# Tuning a nanobody against a bacterial PqqD family protein

The target is a small bacterial protein of the PqqD family. The site considered here lies where a strand runs beside helices, offering exposed backbone, a hydrophobic patch and a rim of polar and charged side chains.

Target sequence: MVEATDPEKVQLCSRLRHRTVGDEGVLVHLQNGRVLVVNEVANYCVQALDRQPMTVAELADLVAREFAVEAAQARVDVTAFLEQMRAEQAIESVADANDVRS

Starting binder, a 118-residue nanobody: QVQLVEYGGGSVQAGGYLRLSCVASGATSPITESGWYRQAPGKERELVASITSGGRINYADSVKGRFTISRDNAKNTVYLQMNSLKPEDTAVYYCAAFIRGPVSVDYWGQGTQVTVSS

Predicted complex (target, then binder):
């Protein structure tokens, strides 16, 4: 772990519900009623984030190992997944969630 | 976050024409496929026309040769030119935008009424 350069951790939004259906996932954002369908790799990431907040690097390492893909490709895939999840308001940064005293 | 708003619906005589517009706002992920769907009273919603980000177009058999879908990416707008309108084209027309990828989501507009009088 590179502590001096660790990027910020992300977590699932608290009102997001998810279930595995086959090898994919179905997510419901309770706040806006939006339904998201996530593929197998993305569902694995959702399950990992359900257990604990993670950085992009940590999540990419898990994906690379689980799906036996190159580290650079896993980084690209996880980045794309997180960008889509953020666009749908389905993840948040842990720092933003804890910045209540500002 | 994505909002779709339809414009251009209304009433017209058979044989007439209308042009529908669908303006997308708030999109942060690239839209993979856009389309027009319609629903007449008591019927299921059906595809009218669709266009992918790569430019592939599909039409329902009932509208081929009469309707044309097009897209202006700079304006985030999808159009449906409807010519040679028939009473059977009477329906609420809905714009749809589909985002596909690791995360997939469907967006729908509120719908616009098209009424074709004989």
């Amino acid at each position: 772990m590179v502590e001096a350069t660790d990027p910020e951790k992300v977590q699932l939004c608290s009102r997001l519900r998810h279930r595995t259906v086959g090898d994919e996932g179905v997510l419901v954002h309770l706040q806006n009623g939006r339904v998201l369908v996530v593929n197998e790799v993305a569902n694995y990431c959702v399950q990992a984030l359900d257990r604990q907040p993670m950085t992009v690097a940590e999540l990419a390492d898990l994906v690379a190992r689980e799906f036996a893909v190159e580290a650079a490709q896993a980084r690209v895939d996880v980045t794309a997944f997180l960008e889509q999840m953020r666009a749908e308001q389905a993840i948040e940064s842990v720092a933003d969630a804890n910045d209540v005293r500002s | 976050q994505v909002q779709l708003v339809e414009y251009g619906g209304g009433s017209v005589q058979a044989g007439g024409y209308l042009r529908l517009s669908c303006v997308a706002s708030g999109a942060t992920s690239p839209i993979t496929e856009s389309g027009w769907y319609r629903q007449a009273p008591g019927k299921e919603r059906e595809l009218v026309a669709s266009i992918t980000s790569g430019g592939r177009i599909n039409y329902a058999d009932s509208v081929k040769g009469r309707f044309t879908i097009s897209r202006d990416n700079a304006k985030n707008t999808v159009y449906l030119q409807m010519n040679s309108l028939k009473p059977e084209d009477t329906a609420v027309y809905y714009c749809a935008a589909f985002i596909r990828g690791p995360v997939s989501v469907d967006y729908w507009g509120q719908g616009t009424q098209v009424t074709v009088s004989s």

Residues are numbered sequentially along each chain, with no antibody numbering scheme. No experimental measurements stand behind these structures or binding outcomes; all are computed predictions.

The starting nanobody, which served as the first lead, engaged the target through its CDR3 loop. Binder residues Pro102 and Ser104 made backbone hydrogen bonds along the target's strand and adjoining loop, while Val103, Val105 and Tyr107 rested their side chains on the site.

## Trial 1: Ile99Asn

Carrying Ile99Asn, the binder was predicted to underperform the current lead by a wide margin. Ile99, in CDR3, had only grazed the target's Gln84 and Glu88, whereas asparagine formed a hydrogen bond with Gln84. That added contact does not explain the loss. Isoleucine may help support the loop's shape, which a small polar residue might do poorly.

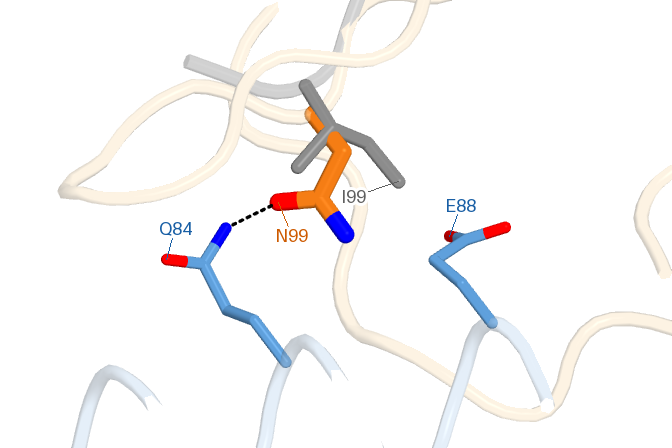
Ile99Asn near the target's Gln84 and Glu88, with the old side chain in gray, the new one in orange and target residues in blue. Here and below, any dashes link polar atoms that lie close in one sampled model; the text goes by what most predictions agree on, which may be fewer bonds.

## Trial 2: Ile99Lys + Arg100Tyr + Pro102Asp

Modeling suggested that, upon Ile99Lys + Arg100Tyr + Pro102Asp, the binder lost a great deal of affinity. No reliable bound arrangement emerged. Of these CDR3 residues, Ile99 and Arg100 had been marginal contacts, but Pro102 had rested on the target's Phe81. A carboxylate beside that aromatic ring could be costly, though the three mutations cannot be separated.

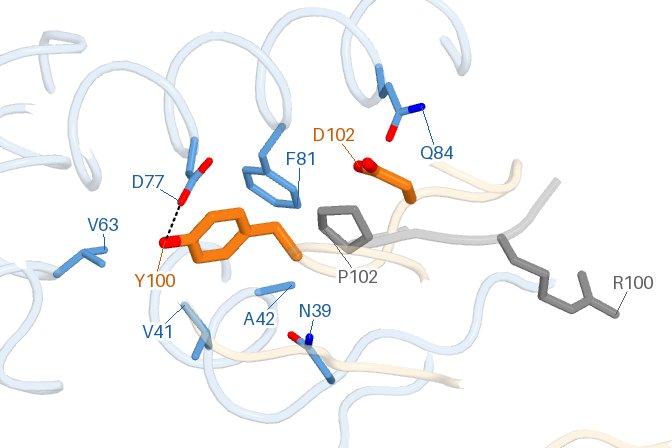
Pro102Asp and Arg100Tyr, with target residues including Asn39, Asp77, Phe81 and Gln84.

## Trial 3: Thr28Leu + Ser29Tyr + Tyr107Trp

Set against the current lead, the Thr28Leu + Ser29Tyr + Tyr107Trp variant showed far inferior predicted binding. The binder's two CDR1 residues had just brushed the target near Ala87, while its Tyr107 had lain against the target's Arg34 and hydrogen-bonded to Glu88. The variant could not be placed with confidence. All three replacements add bulk, and tryptophan lacks tyrosine's hydroxyl, so either crowding or a missing bond might be responsible.

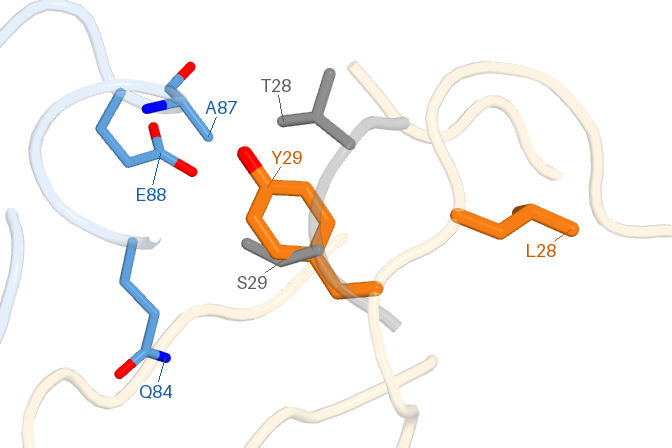
Ser29Tyr and Thr28Leu beside the target's Gln84, Ala87 and Glu88.

## Trial 4: Pro102Ser

Carrying Pro102Ser, the binder formed a much weaker modeled interaction than the current lead. Proline had combined a backbone hydrogen bond to the target's Asn39 with packing on Phe81, and serine left the binding geometry uncertain. Serine can offer the same backbone carbonyl, so the loss probably reflects its smaller nonpolar surface, its greater flexibility, or both.

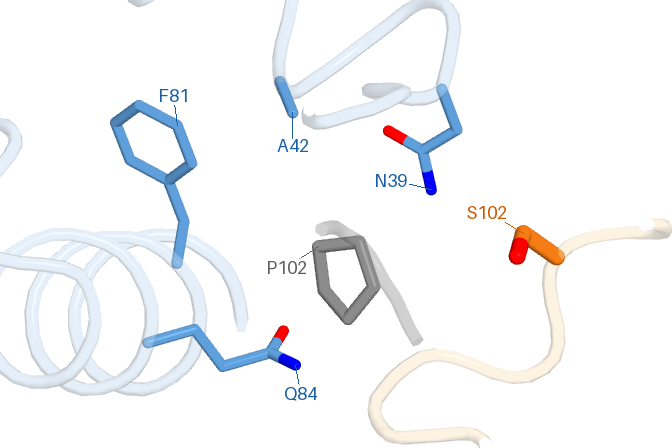
Pro102Ser laid onto the earlier design's pose, with the target's Asn39, Ala42, Phe81 and Gln84.

## Trial 5: Arg100Lys + Val103Ile + Tyr107Phe

Introducing Arg100Lys + Val103Ile + Tyr107Phe gave far looser predicted binding. These conservative-looking CDR3 mutations yielded no dependable complex. The binder's Val103 had nestled among the target's Leu36, Val38, Phe81, Gln84 and Met85, where an extra carbon might not fit. Phenylalanine at 107 also cannot make the side-chain hydrogen bond to the target's Glu88. Either could matter, as could the lysine.

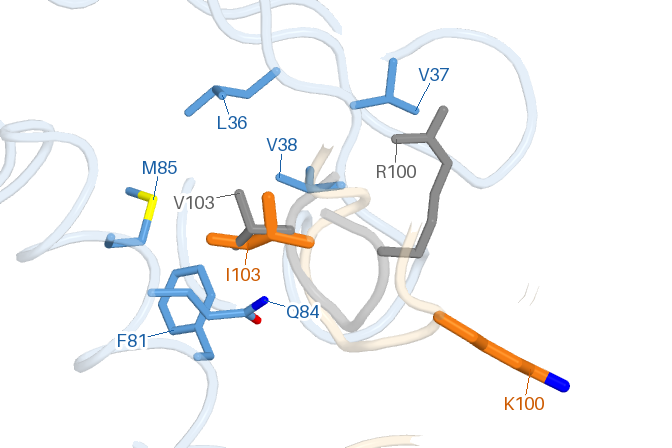
Val103Ile and Arg100Lys, with target residues including Leu36, Val38, Phe81, Gln84 and Met85.

## Trial 6: Ser104Arg

The binder carrying Ser104Arg was predicted to underperform the current lead. Arginine kept serine's backbone pairing with the target's Val37, packed on that residue and reached Glu24 for a salt bridge. Elsewhere, the binder's Pro102 gained contact with the target's Ala80, but its Val105 came away from Arg34. An exposed salt bridge often earns little, and here it may not have paid for the shift along the loop.

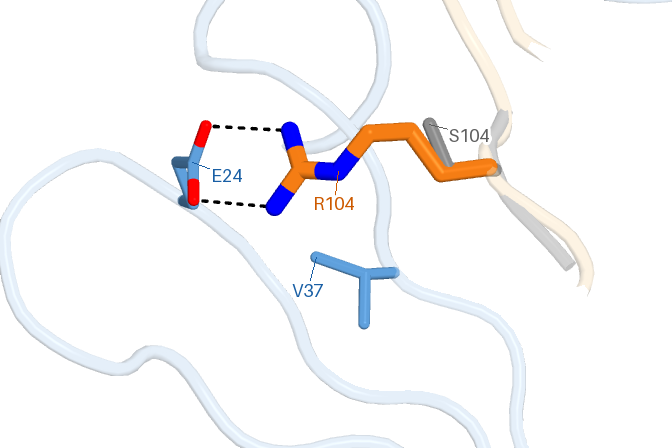
Ser104Arg with the target's Glu24 and Val37.

## Trial 7: Pro102Phe

Modeling suggested that, upon Pro102Phe, the binder gained affinity for the target. Phenylalanine preserved the backbone bond to the target's Asn39 and the contact with Phe81, then spread onto Val41, Asp77, Ala80 and Gln84. A backbone hydrogen bond to Gln84 also appeared. The broad ring seems to cover surface that proline was too small to reach. This variant became the current lead.

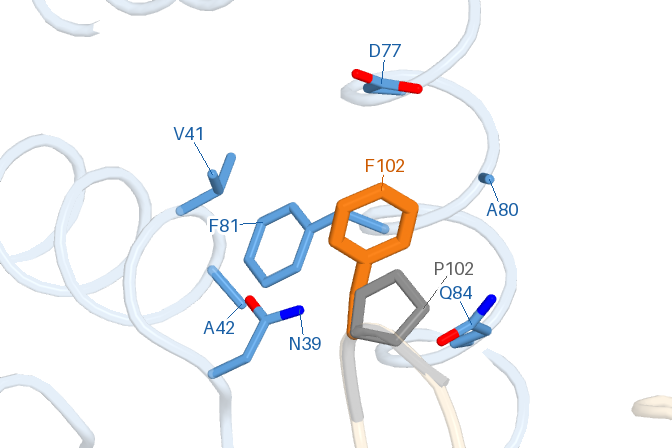
Pro102Phe among target residues including Asn39, Val41, Asp77, Ala80, Phe81 and Gln84.

## Trial 8: Val105Glu

When the Val105Glu variant was set against the current lead, now carrying Phe102, its computed binding was greatly inferior. Valine had packed on the target's Arg34 and Leu36, and glutamate gave no trustworthy pose. Although Arg34 might look like a partner for an acid, the charge would probably also sit near the target's hydrophobic Leu36 and acidic Glu88.

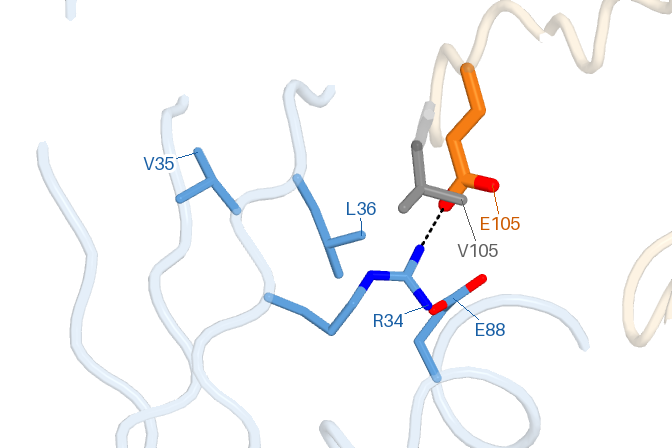
Val105Glu with the target's Arg34, Val35, Leu36 and Glu88.

## Trial 9: Asp106Arg

Carrying Asp106Arg, the binder was expected to interact far more weakly than the current lead. Aspartate, late in CDR3, had only skimmed the target's Arg34, and arginine made no persistent contact at all. So small a contact change explains little. Reversing the charge near Arg34 may have been unfavorable, or the aspartate may help organize the loop.

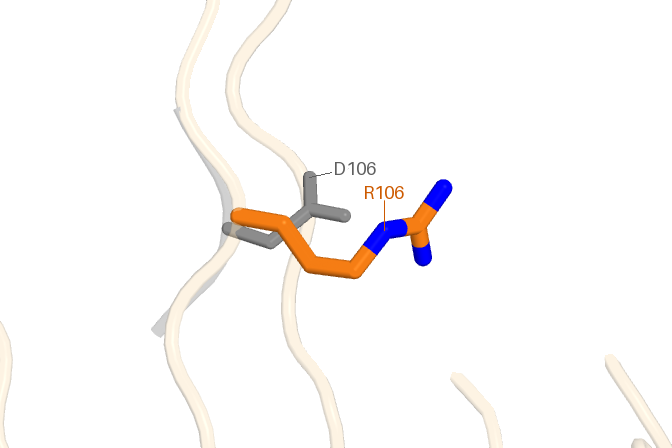
Asp106Arg, with no target residue close enough to be drawn.

## Trial 10: Thr28Tyr + Ser29Gly + Tyr107His

Introducing Thr28Tyr + Ser29Gly + Tyr107His loosened predicted binding sharply. In CDR1, Tyr28 still only grazed the target's Ala87, and Gly29 lost serine's faint contacts. His107 kept the packing on the target's Arg34 and the hydrogen bond to Glu88, and added a bond to Arg34. However, the binder's Phe102 lost its backbone bond to the target's Gln84. These modest shifts do not clearly account for so large a drop or single out one mutation.

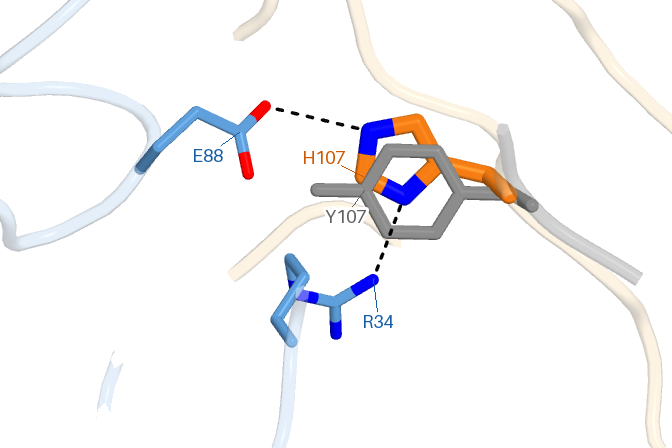
Tyr107His with the target's Arg34 and Glu88.

## Trial 11: Val103Ile

The binder carrying Val103Ile alone fell far short of the current lead in predicted binding. Isoleucine still touched the target's Leu36, Gln84 and Met85, but lost valine's packing on Val38 and Phe81 and its backbone bond to Gln84. The binder's neighboring Phe102 also stopped packing on Gln84. This suggests a pocket so snug that one more carbon keeps the loop from seating fully.

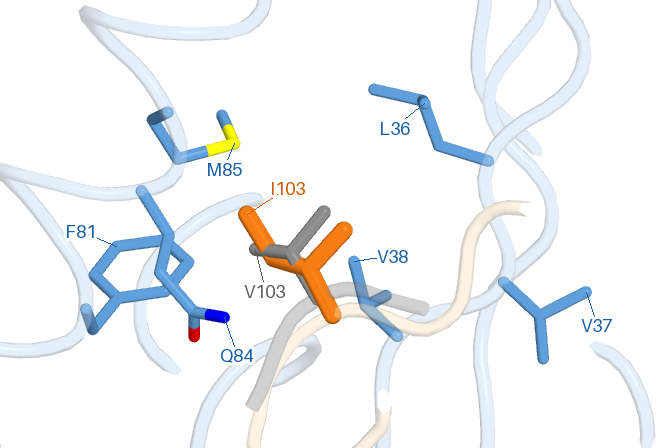
Val103Ile among target residues including Leu36, Val38, Phe81, Gln84 and Met85.

## Trial 12: Gly101Asp + Phe102Tyr + Val105Thr

Modeling suggested that, upon Gly101Asp + Phe102Tyr + Val105Thr, the binder gained affinity. Where glycine had hardly touched the target, Asp101 packed against its Gln84 and hydrogen-bonded to it. Tyr102 kept phenylalanine's contacts, apart from the target's Val41, and added a hydrogen bond to Asp77.

Thr105 stayed on the target's Leu36, traded packing on Arg34 for a hydrogen bond, and bonded to the backbone of Val35. The binder's Asp106 also gained a backbone bond to Arg34. Tyrosine and threonine roughly preserve the shapes they replaced while offering hydroxyls to polar neighbors, a plausible benefit, though no single mutation can take the credit. All three were carried forward in the current lead.

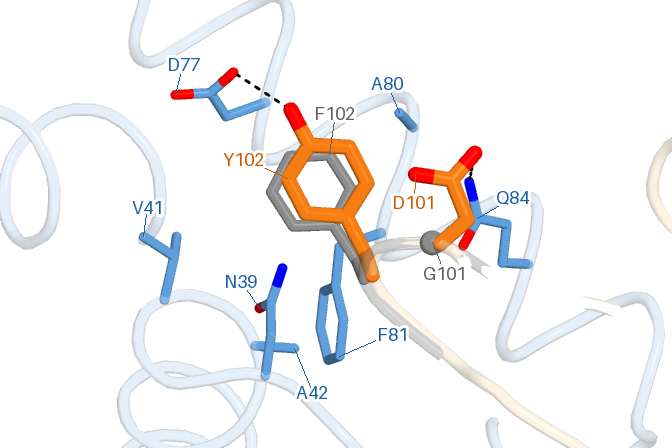
Phe102Tyr and Gly101Asp, with target residues including Asn39, Asp77, Ala80, Phe81 and Gln84.

## Trial 13: Asp101Ser + Asp106Leu + Tyr107His

Set against the current lead, the Asp101Ser + Asp106Leu + Tyr107His variant had far poorer modeled binding. No convincing complex was found. Each replaced residue had made a hydrogen bond: Asp101 to the target's Gln84, Asp106 through its backbone to Arg34, and Tyr107 to Glu88. Disturbing these together, while removing two negative charges, may have unsettled the loop.

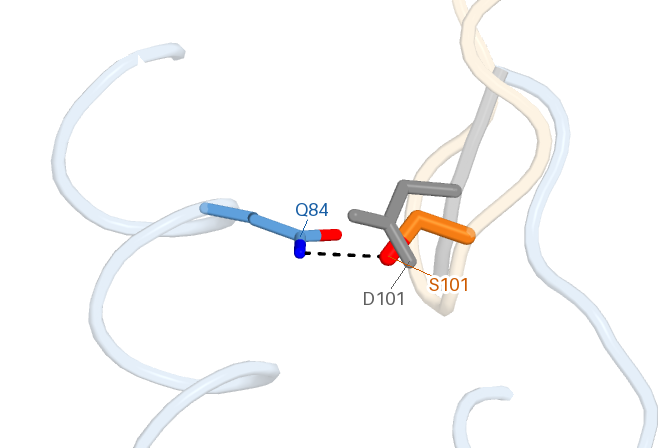
Asp101Ser beside the target's Gln84.

## Trial 14: Ser104Asn

Carrying Ser104Asn, the binder formed a predicted interaction much weaker than that of the current lead. Asparagine retained the backbone pairing with the target's Val37 and added packing there, while the binder's Tyr102 picked up the target's Val41. But the binder's Thr105 lost its hydrogen bonds to the target's Arg34 and Val35. As with arginine, a larger side chain at 104 apparently gained local contact at its neighbor's expense.

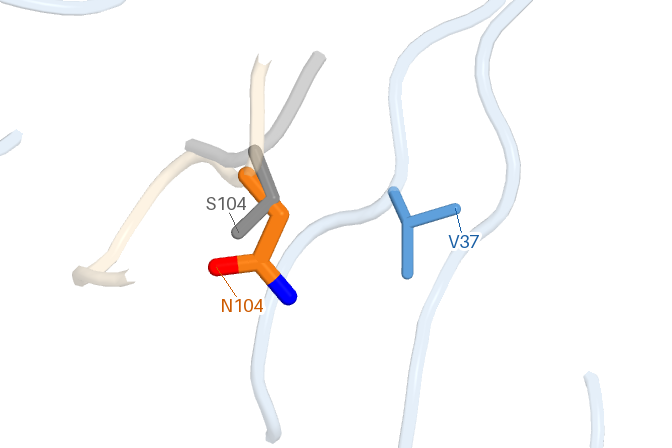
Ser104Asn beside the target's Val37.

## Trial 15: Ser29Gln + Val103Phe + Ser104Ile

Introducing Ser29Gln + Val103Phe + Ser104Ile gave much looser computed binding, with no well-defined pose. The binder's Ser29 had been peripheral, but Val103 had filled the hydrophobic pocket and Ser104 had paired with the target's strand. Enlarging either had already hurt in the models, so crowding is a reasonable inference, though the individual effects are unknown.

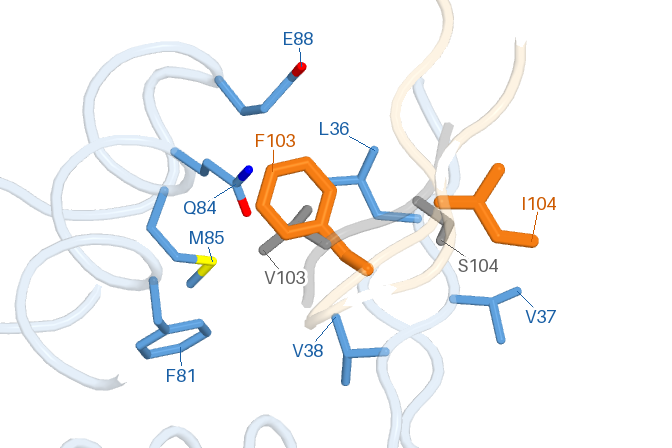
Val103Phe and Ser104Ile, with target residues including Leu36, Val37, Val38, Phe81 and Met85.

## Trial 16: Thr28Arg + Tyr102Leu + Asp106Gly

The binder carrying Thr28Arg + Tyr102Leu + Asp106Gly was predicted to underperform the current lead substantially. Arg28 remained a glancing contact, and Gly106 kept the backbone bond to the target's Arg34. Leu102 held its backbone bonds and its packing on the target's Ala80 and Phe81, but lost the hydrogen bond to Asp77 and the packing on Asp77 and Gln84. Losing the ring's reach is a likely contributor, although glycine may also have loosened the loop.

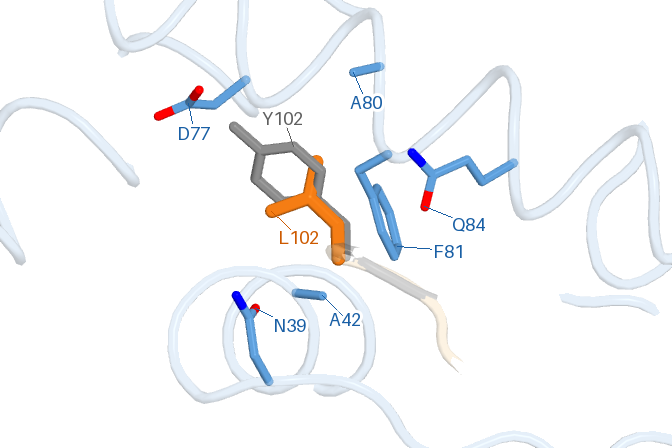
Tyr102Leu, with target residues including Asn39, Asp77, Ala80, Phe81 and Gln84.

## The final design

The best design overall came from trial 12, differing from the start by Gly101Asp + Pro102Tyr + Val105Thr. It was predicted to bind better than the starting nanobody, with a confidently modeled interface. CDR3 supplied nearly all the contact, joined by the framework's Gln1 resting on the target's Gln89.

Final sequence: QVQLVEYGGGSVQAGGYLRLSCVASGATSPITESGWYRQAPGKERELVASITSGGRINYADSVKGRFTISRDNAKNTVYLQMNSLKPEDTAVYYCAAFIRDYVSTDYWGQGTQVTVSS

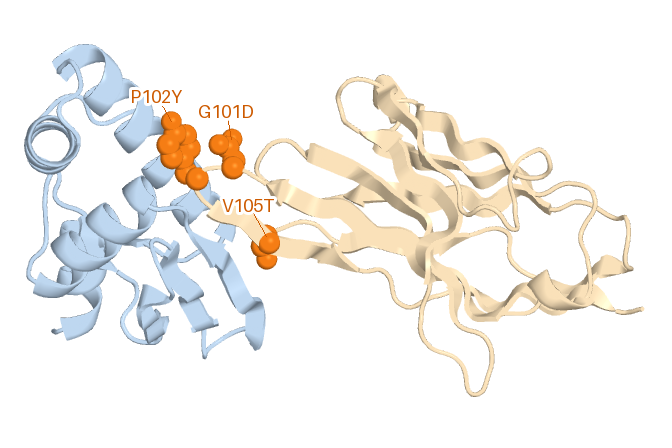
The whole final complex, with the target in pale blue, the binder in pale orange and side chains that differ from the start as orange spheres.

## What this target wants from a binder

The predictions favor an interface carried by binder positions 101 to 107, with the backbone at 102 and 104 bonded to the target's Asn39 and Val37. Position 102 suits an aromatic ring lying across the target's Ala80 and Phe81, with tyrosine able to bond to Asp77. Position 103 needs valine's compact hydrophobic shape, and 104 did best as a small serine.

Around that core, the favored combination has Asp101 facing the target's Gln84, Thr105 meeting Arg34, Val35 and Leu36, and Tyr107 spanning Arg34 and Glu88. Support for those three comes only from trials with several mutations. The binder's Ile99 and Asp106 also appear worth keeping, despite little side-chain contact.

The models argue against extra bulk at 103 or 104, serine at 102, asparagine at 99, glutamate at 105 and arginine at 106. A new hydrogen bond or salt bridge was no guarantee of tighter predicted binding, particularly when neighboring residues lost their hold.